The target is the DUF4351 domain-containing protein from Calorimonas adulescens.

Target sequence: MQSVVIATVLGLADKYVRKEYIDRLKEVVRMTRIGAALIEEGRKEGIKKGRIEGKIEGRKEAVLNAIKAKFDTIPDDLKEKVIKINNEEKFDELLIAVIKSNSIDEIYKMI

Starting binder sequence: GFLEILEEERKKGFKAVKEAKSPEEAIFESAVFNIKISDLYVEYEEYLEKYGISEKTEERIDKEFDKTYKEIEKLFEEIRELVKRRRQ

The two are predicted to dock like this:
Amino acid sequence: MQSVVIATVLGLADKYVRKEYIDRLKEVVRMTRIGAALIEEGRKEGIKKGRIEGKIEGRKEAVLNAIKAKFDTIPDDLKEKVIKINNEEKFDELLIAVIKSNSIDEIYKMI
Amino acid sequence: GFLEILEEERKKGFKAVKEAKSPEEAIFESAVFNIKISDLYVEYEEYLEKYGISEKTEERIDKEFDKTYKEIEKLFEEIRELVKRRRQ
Repeated sequence: MQSVVIATVLGLADKYVRKEYIDRLKEVVRMTRIGAALIEEGRKEGIKKGRIEGKIEGRKEAVLNAIKAKFDTIPDDLKEKVIKINNEEKFDELLIAVIKSNSIDEIYKMI
Repeated sequence: GFLEILEEERKKGFKAVKEAKSPEEAIFESAVFNIKISDLYVEYEEYLEKYGISEKTEERIDKEFDKTYKEIEKLFEEIRELVKRRRQ
């Protein structure tokens, strides 16, 4: 009886924690997309491209740091695949996959 | 200014990681912290390109960003060590 109640409570807590992660990542993505949508014109487009590239680099770093922290490894071929991603939303998906995955092989399938 | 914004983000990030209830949650919060600091640094670089600031102020801000990045690296390393011990 108590074990079933404890497992149910932990399962609900785990569900809420996962939803919170997703909601926070969605907020970060939304803020970035709003910022990009406000940038226009020639010199502004050059600045916008630099901002987008800088934000992508930060996300690459965070994902690689998370992978190394969880799995204690960054295989060179996986690192190369992550480095080639230039879509901000893909990094959010990867970060969630790192949190959920039990093996690094599951990360390879997301790329 | 940027120093005040950076200090607020530092407080939020460290608190979120400290309050994490699992290594997985700590990894997530550290990654979010890393992203937010990187986004702020991009905003700072854009400001420098458009307006400039005194060399002394630039050095001070750069030093605080570097310190913060090093602290984030330590968070990931500490979590990595915790995960390794759990697997052993």

All structures and binding outcomes below are in silico predictions from a model of the interface, not measurements.

## Variant 1: I79L

Ile79, in the binder's third helix, only grazes the target's Ala69. The I79L variant is predicted to be a far worse binder than the starting sequence, which remains the working design. No reliable bound structure emerges. So marginal a contact does not explain the loss, though leucine's different branching may disturb the binder's own packing.

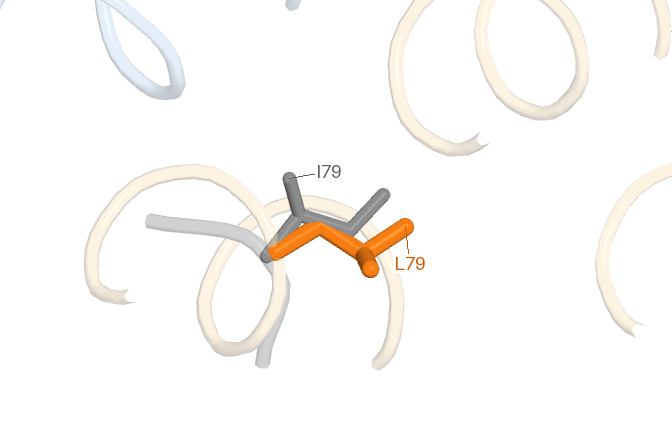
I79L overlaid on the earlier pose, with the old side chain gray and the new one orange; target residues, blue in these close-ups, are too distant to appear. Dashes in these pictures mark polar contacts in a single prediction; the text counts only contacts that most of the models share.

## Variant 2: F28Y

Phe28, in the binder's second helix, rests against the target's Leu95 and Ile99. F28Y is predicted to leave the binder holding the target far more tightly, and the variant becomes the working design. Tyr28 keeps both partners, so the contacts do not explain the gain. The ring still covers this hydrophobic patch, and its hydroxyl may suit a partly exposed edge.

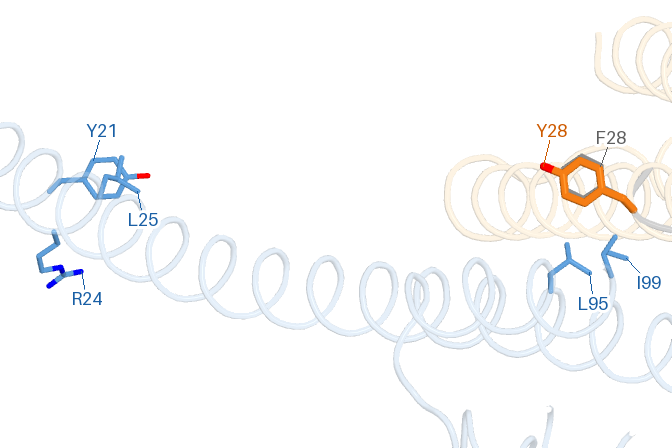
F28Y with target residues Tyr21, Arg24, Leu25, Leu95 and Ile99.

## Variant 3: I35H and K84Y

The binder's Ile35 lies against target Arg59 and Ala62, while its Lys84 forms a salt bridge with target Asp72. Given I35H and K84Y, predicted binding drops sharply, and both are discarded. The model cannot place this variant reliably. A polar ring at a hydrophobic contact and the loss of a charge pair could each contribute.

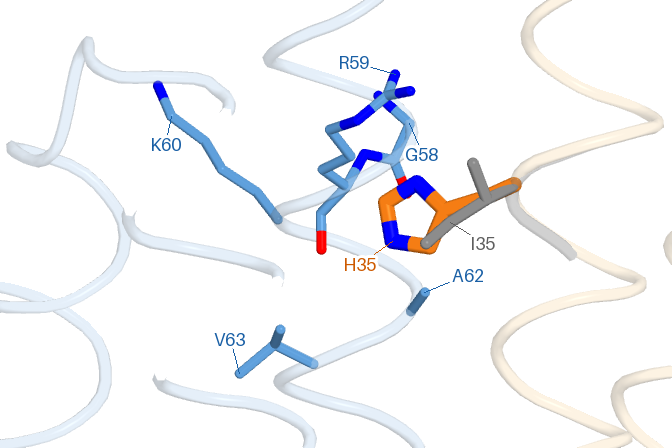
I35H overlaid on the earlier pose, near target Gly58, Arg59 and Ala62.

## Variant 4: E43D and K50L

In the binder's second helix, Glu43 has no stable target contact and Lys50 touches target Ile47. With E43D and K50L in place, the binder is predicted to outbind the working design, and both are carried forward. Asp43 forms a salt bridge with target Arg51, and Leu50 offers Ile47 a fully hydrophobic partner. Either could help, but their effects are not separated.

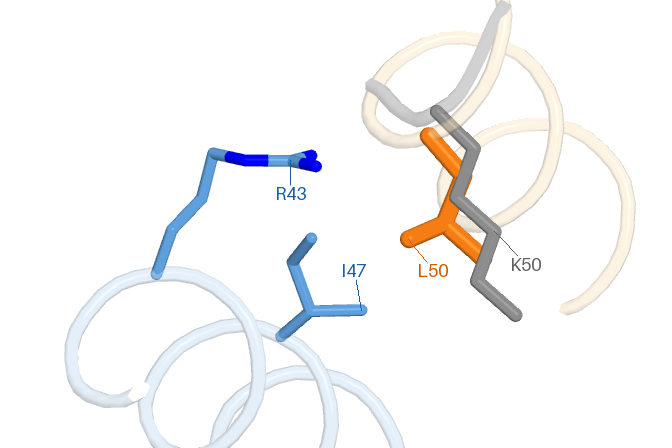
K50L with target Arg43 and Ile47.

## Variant 5: S38E

The binder's Ser38 sits at the fringe of contact with target Gly54 and Gly58. The S38E variant is a worse predicted binder than the working design and is not kept. Glu38 reaches Gly58 but brings its negative charge near target Glu61, where repulsion probably outweighs the added packing.

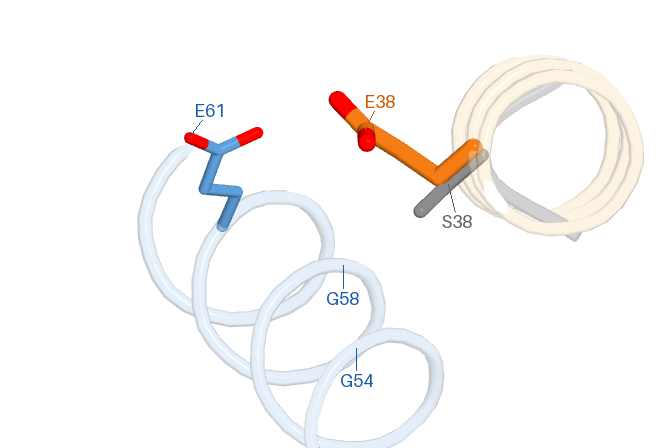
S38E with target Gly54, Gly58 and Glu61.

## Variant 6: E7K

Glu7, in the binder's first helix, makes no lasting contact with the target. E7K is expected to leave binding about as tight, and the working design is unchanged. Lys7 also stays clear of the target, which likely explains why reversing the charge matters so little.

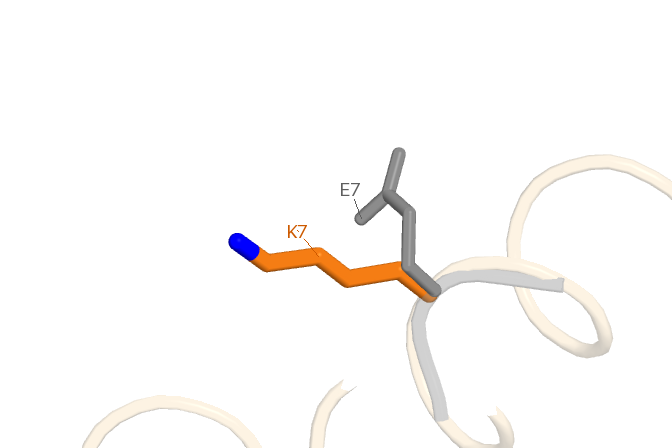
E7K, with no target residue near enough to draw.

## Variant 7: Y47E

Tyr47, in the binder's second helix, has no consistent target partner. Given Y47E, predicted binding stays roughly level, and the substitution is not adopted. Glu47 finds no partner either. The binder's Asp43 gains a salt bridge with target Lys55, without evident benefit.

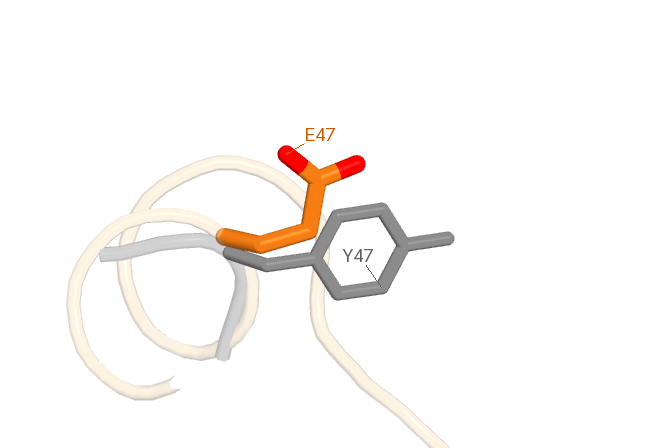
Y47E, with no target residue within drawing range.

## Variant 8: Y47E and R60K

Neither Tyr47 nor Arg60, in the binder's third helix, steadily engages the target. With Y47E and R60K in place, the modelled binder roughly matches the working design, which is retained. Both new residues stay off the interface, a likely reason for the tolerance. Binder Asp43 again pairs with target Lys55, and binder Glu46 adds packing against target Arg51.

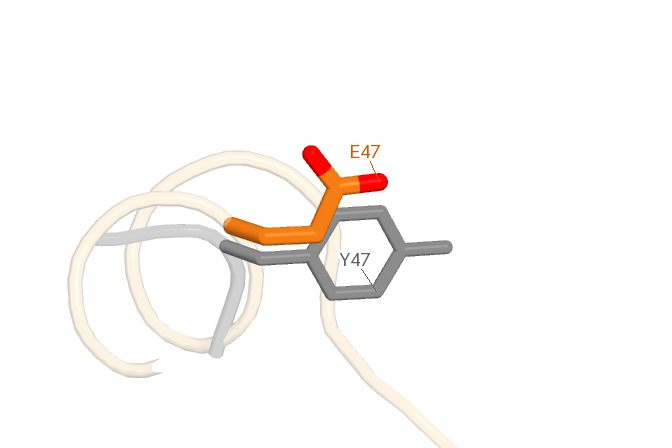
Y47E in the double variant, with no target residue close by.

## Variant 9: D43E and F76P

The binder's Asp43 pairs with target Arg51, and its Phe76, in the third helix, covers target Asn65 and Ala66. The variant with D43E and F76P is predicted to be a far worse binder and is set aside. Glu43 loses the salt bridge, while Pro76 touches Asn65, Lys68 and Ala69. Despite a few new contacts elsewhere, binder Ile27, Tyr28 and Asp39 lose their packing on target Ile99, Leu95 and Lys55, respectively. Proline may distort the helix and shift the interface, although the lost charge pair could also matter.

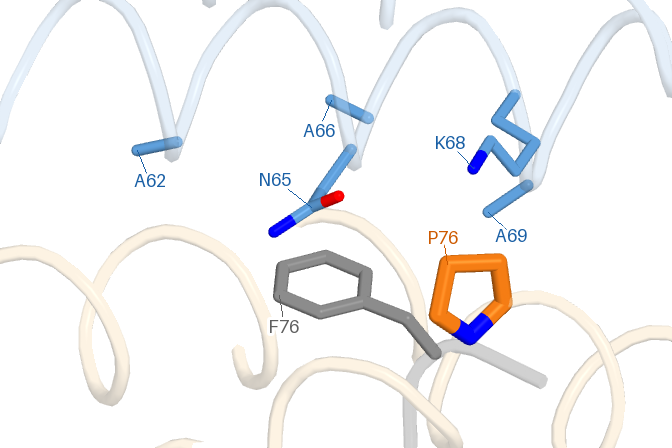
F76P with target Asn65, Ala66, Lys68 and Ala69.

## Variant 10: R80E

Arg80, in the binder's third helix, lies along target Lys68, Ala69 and Asp72 and forms a salt bridge with the last. R80E is predicted to loosen binding, so arginine stays. Glu80 keeps the packing and pairs with Lys68, but places a negative charge beside Asp72. The Lys68 bridge apparently cannot compensate for turning that attraction into repulsion.

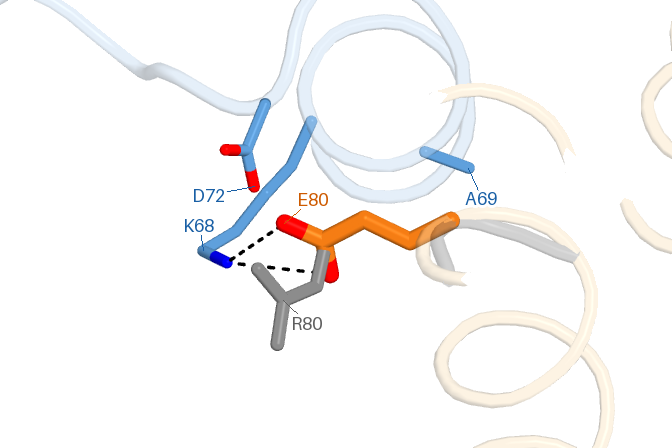
R80E with target Lys68, Ala69 and Asp72, the old binder overlaid on the new pose.

## Variant 11: D43N and F76V

These substitutions replace the binder's Asp43, the partner of target Arg51, and Phe76, which covers target Asn65 and Ala66. Given D43N and F76V, computed binding falls steeply, and neither is kept. No dependable complex is obtained. Asparagine cannot form a salt bridge, and valine is smaller and less suited to a helix than phenylalanine, so both are plausible causes.

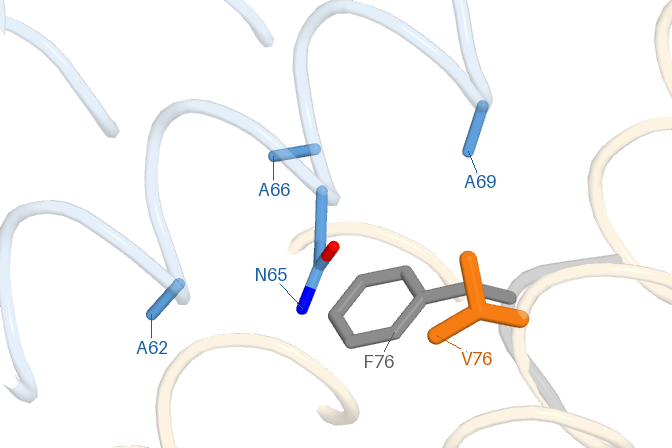
F76V overlaid on the earlier pose, near target Ala62, Asn65, Ala66 and Ala69.

## Variant 12: L50I

The binder's Leu50 packs against target Ile47. With L50I in place, the binder is predicted to perform about as well as the working design, which keeps leucine. Ile50 only brushes Ile47, suggesting that a close fit here is not essential.

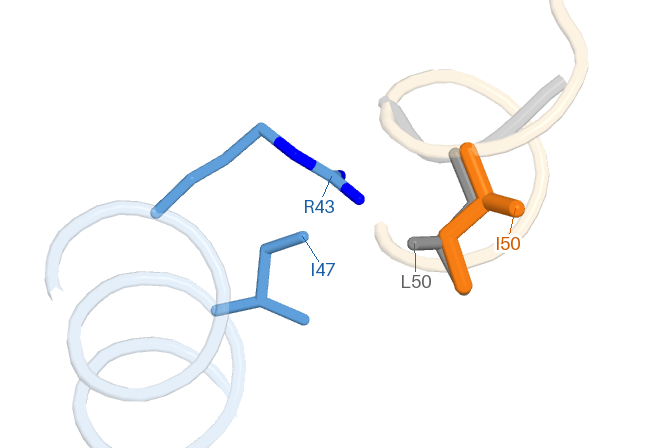
L50I with target Arg43 and Ile47.

## Variant 13: D43E and E77R

Binder Asp43 bridges to target Arg51, whereas Glu77, in the third helix, has no regular target contact. The variant with D43E and E77R is a worse predicted binder and is not retained. Glu43 hardly reaches Arg51, and Arg77 gains no partner. Binder Tyr28 also loses target Leu95, and binder Arg87 loses its hydrogen bond to the backbone of target Lys70. Aspartate's shorter side chain may position the charge better, but an effect of E77R cannot be excluded.

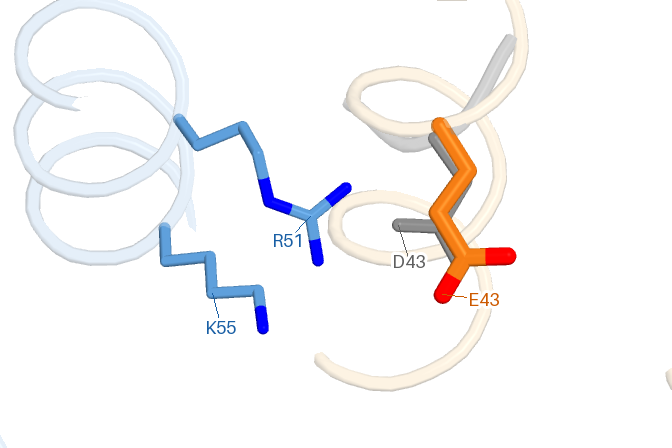
D43E with target Arg51 and Lys55.

## Variant 14: R80A

Binder Arg80 spans target Lys68, Ala69 and Asp72. R80A is expected to leave the binder holding the target less tightly, and the working design stands. Ala80 touches only Ala69. Both alanine and glutamate forfeit the salt bridge with Asp72, which suggests that the positive charge itself is useful.

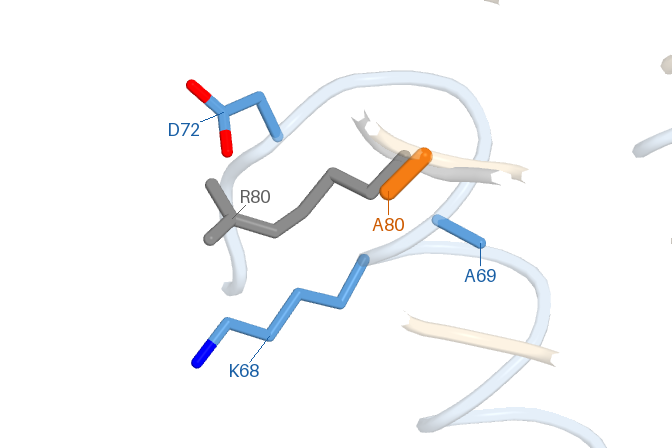
R80A with target Lys68, Ala69 and Asp72.

## Variant 15: D39E and I79V

Asp39, in the binder's second helix, touches target Lys55 and pairs with Arg59; binder Ile79 now has no stable target contact. Given D39E and I79V, predicted binding drops markedly, and both are discarded. Glu39 keeps the salt bridge but leaves Lys55, and Val79 stays off the target. Binder Phe76 loses target Ala66, while binder Tyr28 gains target Ile96. Together with I79L, this hints that Ile79 supports the binding face from within, though D39E may share responsibility.

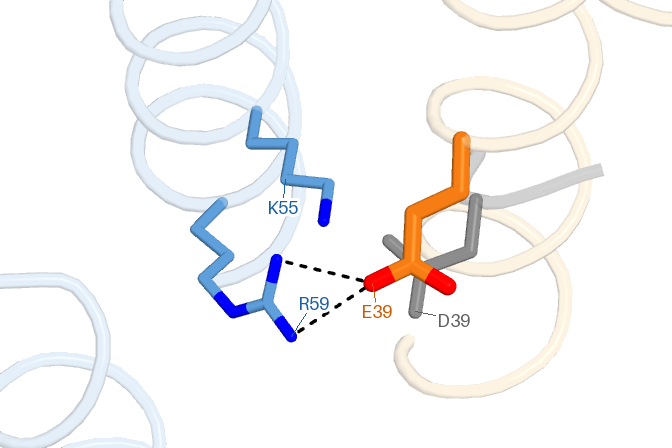
D39E with target Lys55 and Arg59.

## Variant 16: I35V and F76V

Binder Ile35 contacts target Arg59 and Ala62, and binder Phe76 contacts target Asn65 and Ala66. With I35V and F76V in place, the binder is predicted to fall far short of the working design, which stays. Val35 loses Ala62 and Val76 loses Ala66, and binder Lys84 no longer packs against target Asp72. Alanines project little from a helix, so the shortened side chains probably leave gaps over them.

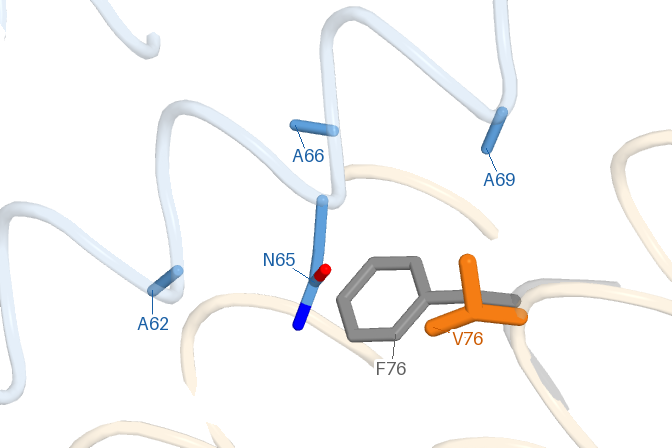
F76V with target Ala62, Asn65, Ala66 and Ala69.

## Variant 17: N34F and E49T

In the binder's second helix, Asn34 touches target Ala62 and hydrogen-bonds to Asn65, while Glu49 touches target Ile47 and makes a backbone hydrogen bond with target Arg43. The variant with N34F and E49T is predicted to be a far worse binder and is dropped. Its placement on the target is uncertain. Phenylalanine cannot supply asparagine's hydrogen bond and may crowd the site, while threonine may destabilize the helix.

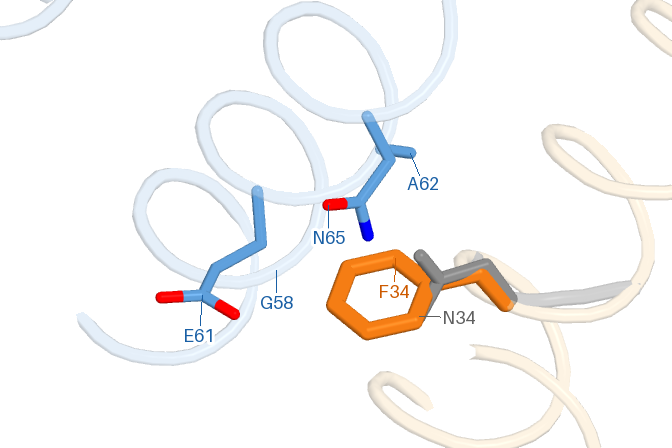
N34F overlaid on the earlier pose, near target Gly58, Glu61, Ala62 and Asn65.

## Variant 18: D39S and F76Y

Binder Asp39 engages target Lys55 and Arg59, and binder Phe76 lies over target Asn65 and Ala66. D39S and F76Y are predicted to leave binding far weaker, and neither is adopted. The model settles on no trustworthy arrangement. Serine removes the charge that pairs with Arg59, and tyrosine's hydroxyl may fit poorly at position 76; either could account for the loss.

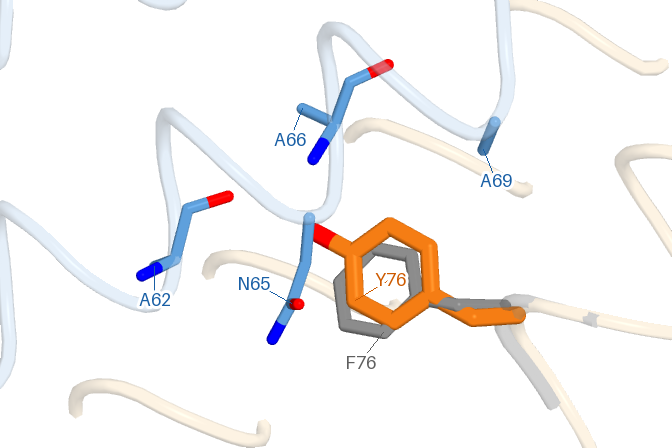
F76Y overlaid on the earlier pose, near target Ala62, Asn65, Ala66 and Ala69.

## Variant 19: A31V and L50K

In the binder's second helix, Ala31 meets target Leu95 and Leu50 meets target Ile47. Given A31V and L50K, predicted binding declines sharply, and the working design is retained. Val31 contacts target Ala62 in place of Leu95, binder Tyr28 also loses Leu95, and Lys50 has no stable partner. Because earlier designs accommodate lysine at position 50, crowding by valine is a plausible contributor, though it is not tested alone.

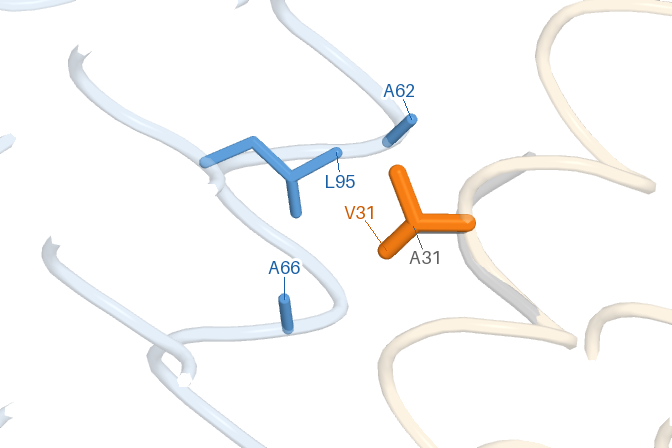
A31V with target Ala62, Ala66 and Leu95.

## Final design and target preferences

The best design overall is variant 4, which carries F28Y, E43D and K50L. It has a confidently modelled interface and is predicted to bind far better than the starting design.

Final binder sequence: GFLEILEEERKKGFKAVKEAKSPEEAIYESAVFNIKISDLYVDYEEYLELYGISEKTEERIDKEFDKTYKEIEKLFEEIRELVKRRRQ

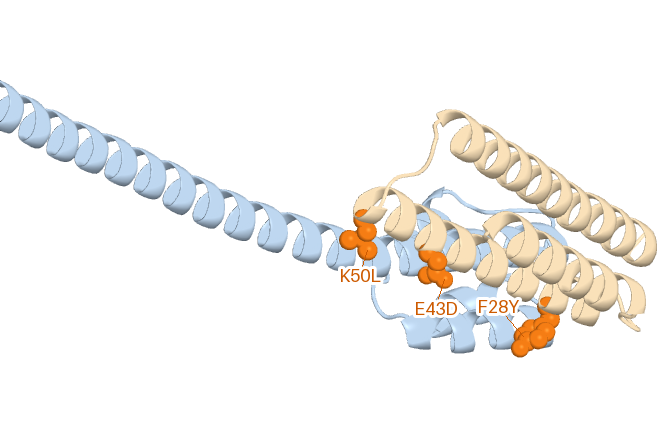
The final complex, with the target pale blue, the binder pale orange and the substituted side chains shown as orange spheres.

The predictions favor a hydrophobic center on the binder's second and third helices. Ile27, Tyr28 and a small Ala31 cover the target patch that includes Leu95 and Ile99, with tyrosine at position 28 giving the only gain traced to a single substitution. Ile35 and Phe76 supply the bulk to reach target Ala62 and Ala66, and Asn34 hydrogen-bonds to target Asn65.

Around this center, the predictions favor complementary charges. Binder Asp39, Asp43 and Glu46 meet target Arg59 and Arg51, while binder Arg80 and Lys84 meet target Asp72. Leucine or isoleucine serves at binder position 50, beside target Ile47, and binder positions 7, 47 and 60 tolerate the changes tried.

The clearest things to avoid in the binder are glutamate at position 38, loss of the positive charge at 80, and leucine at 79. Paired substitutions also argue, less conclusively, against enlarging residues 31 or 34, or replacing Ile35, Asp39, Asp43 or Phe76.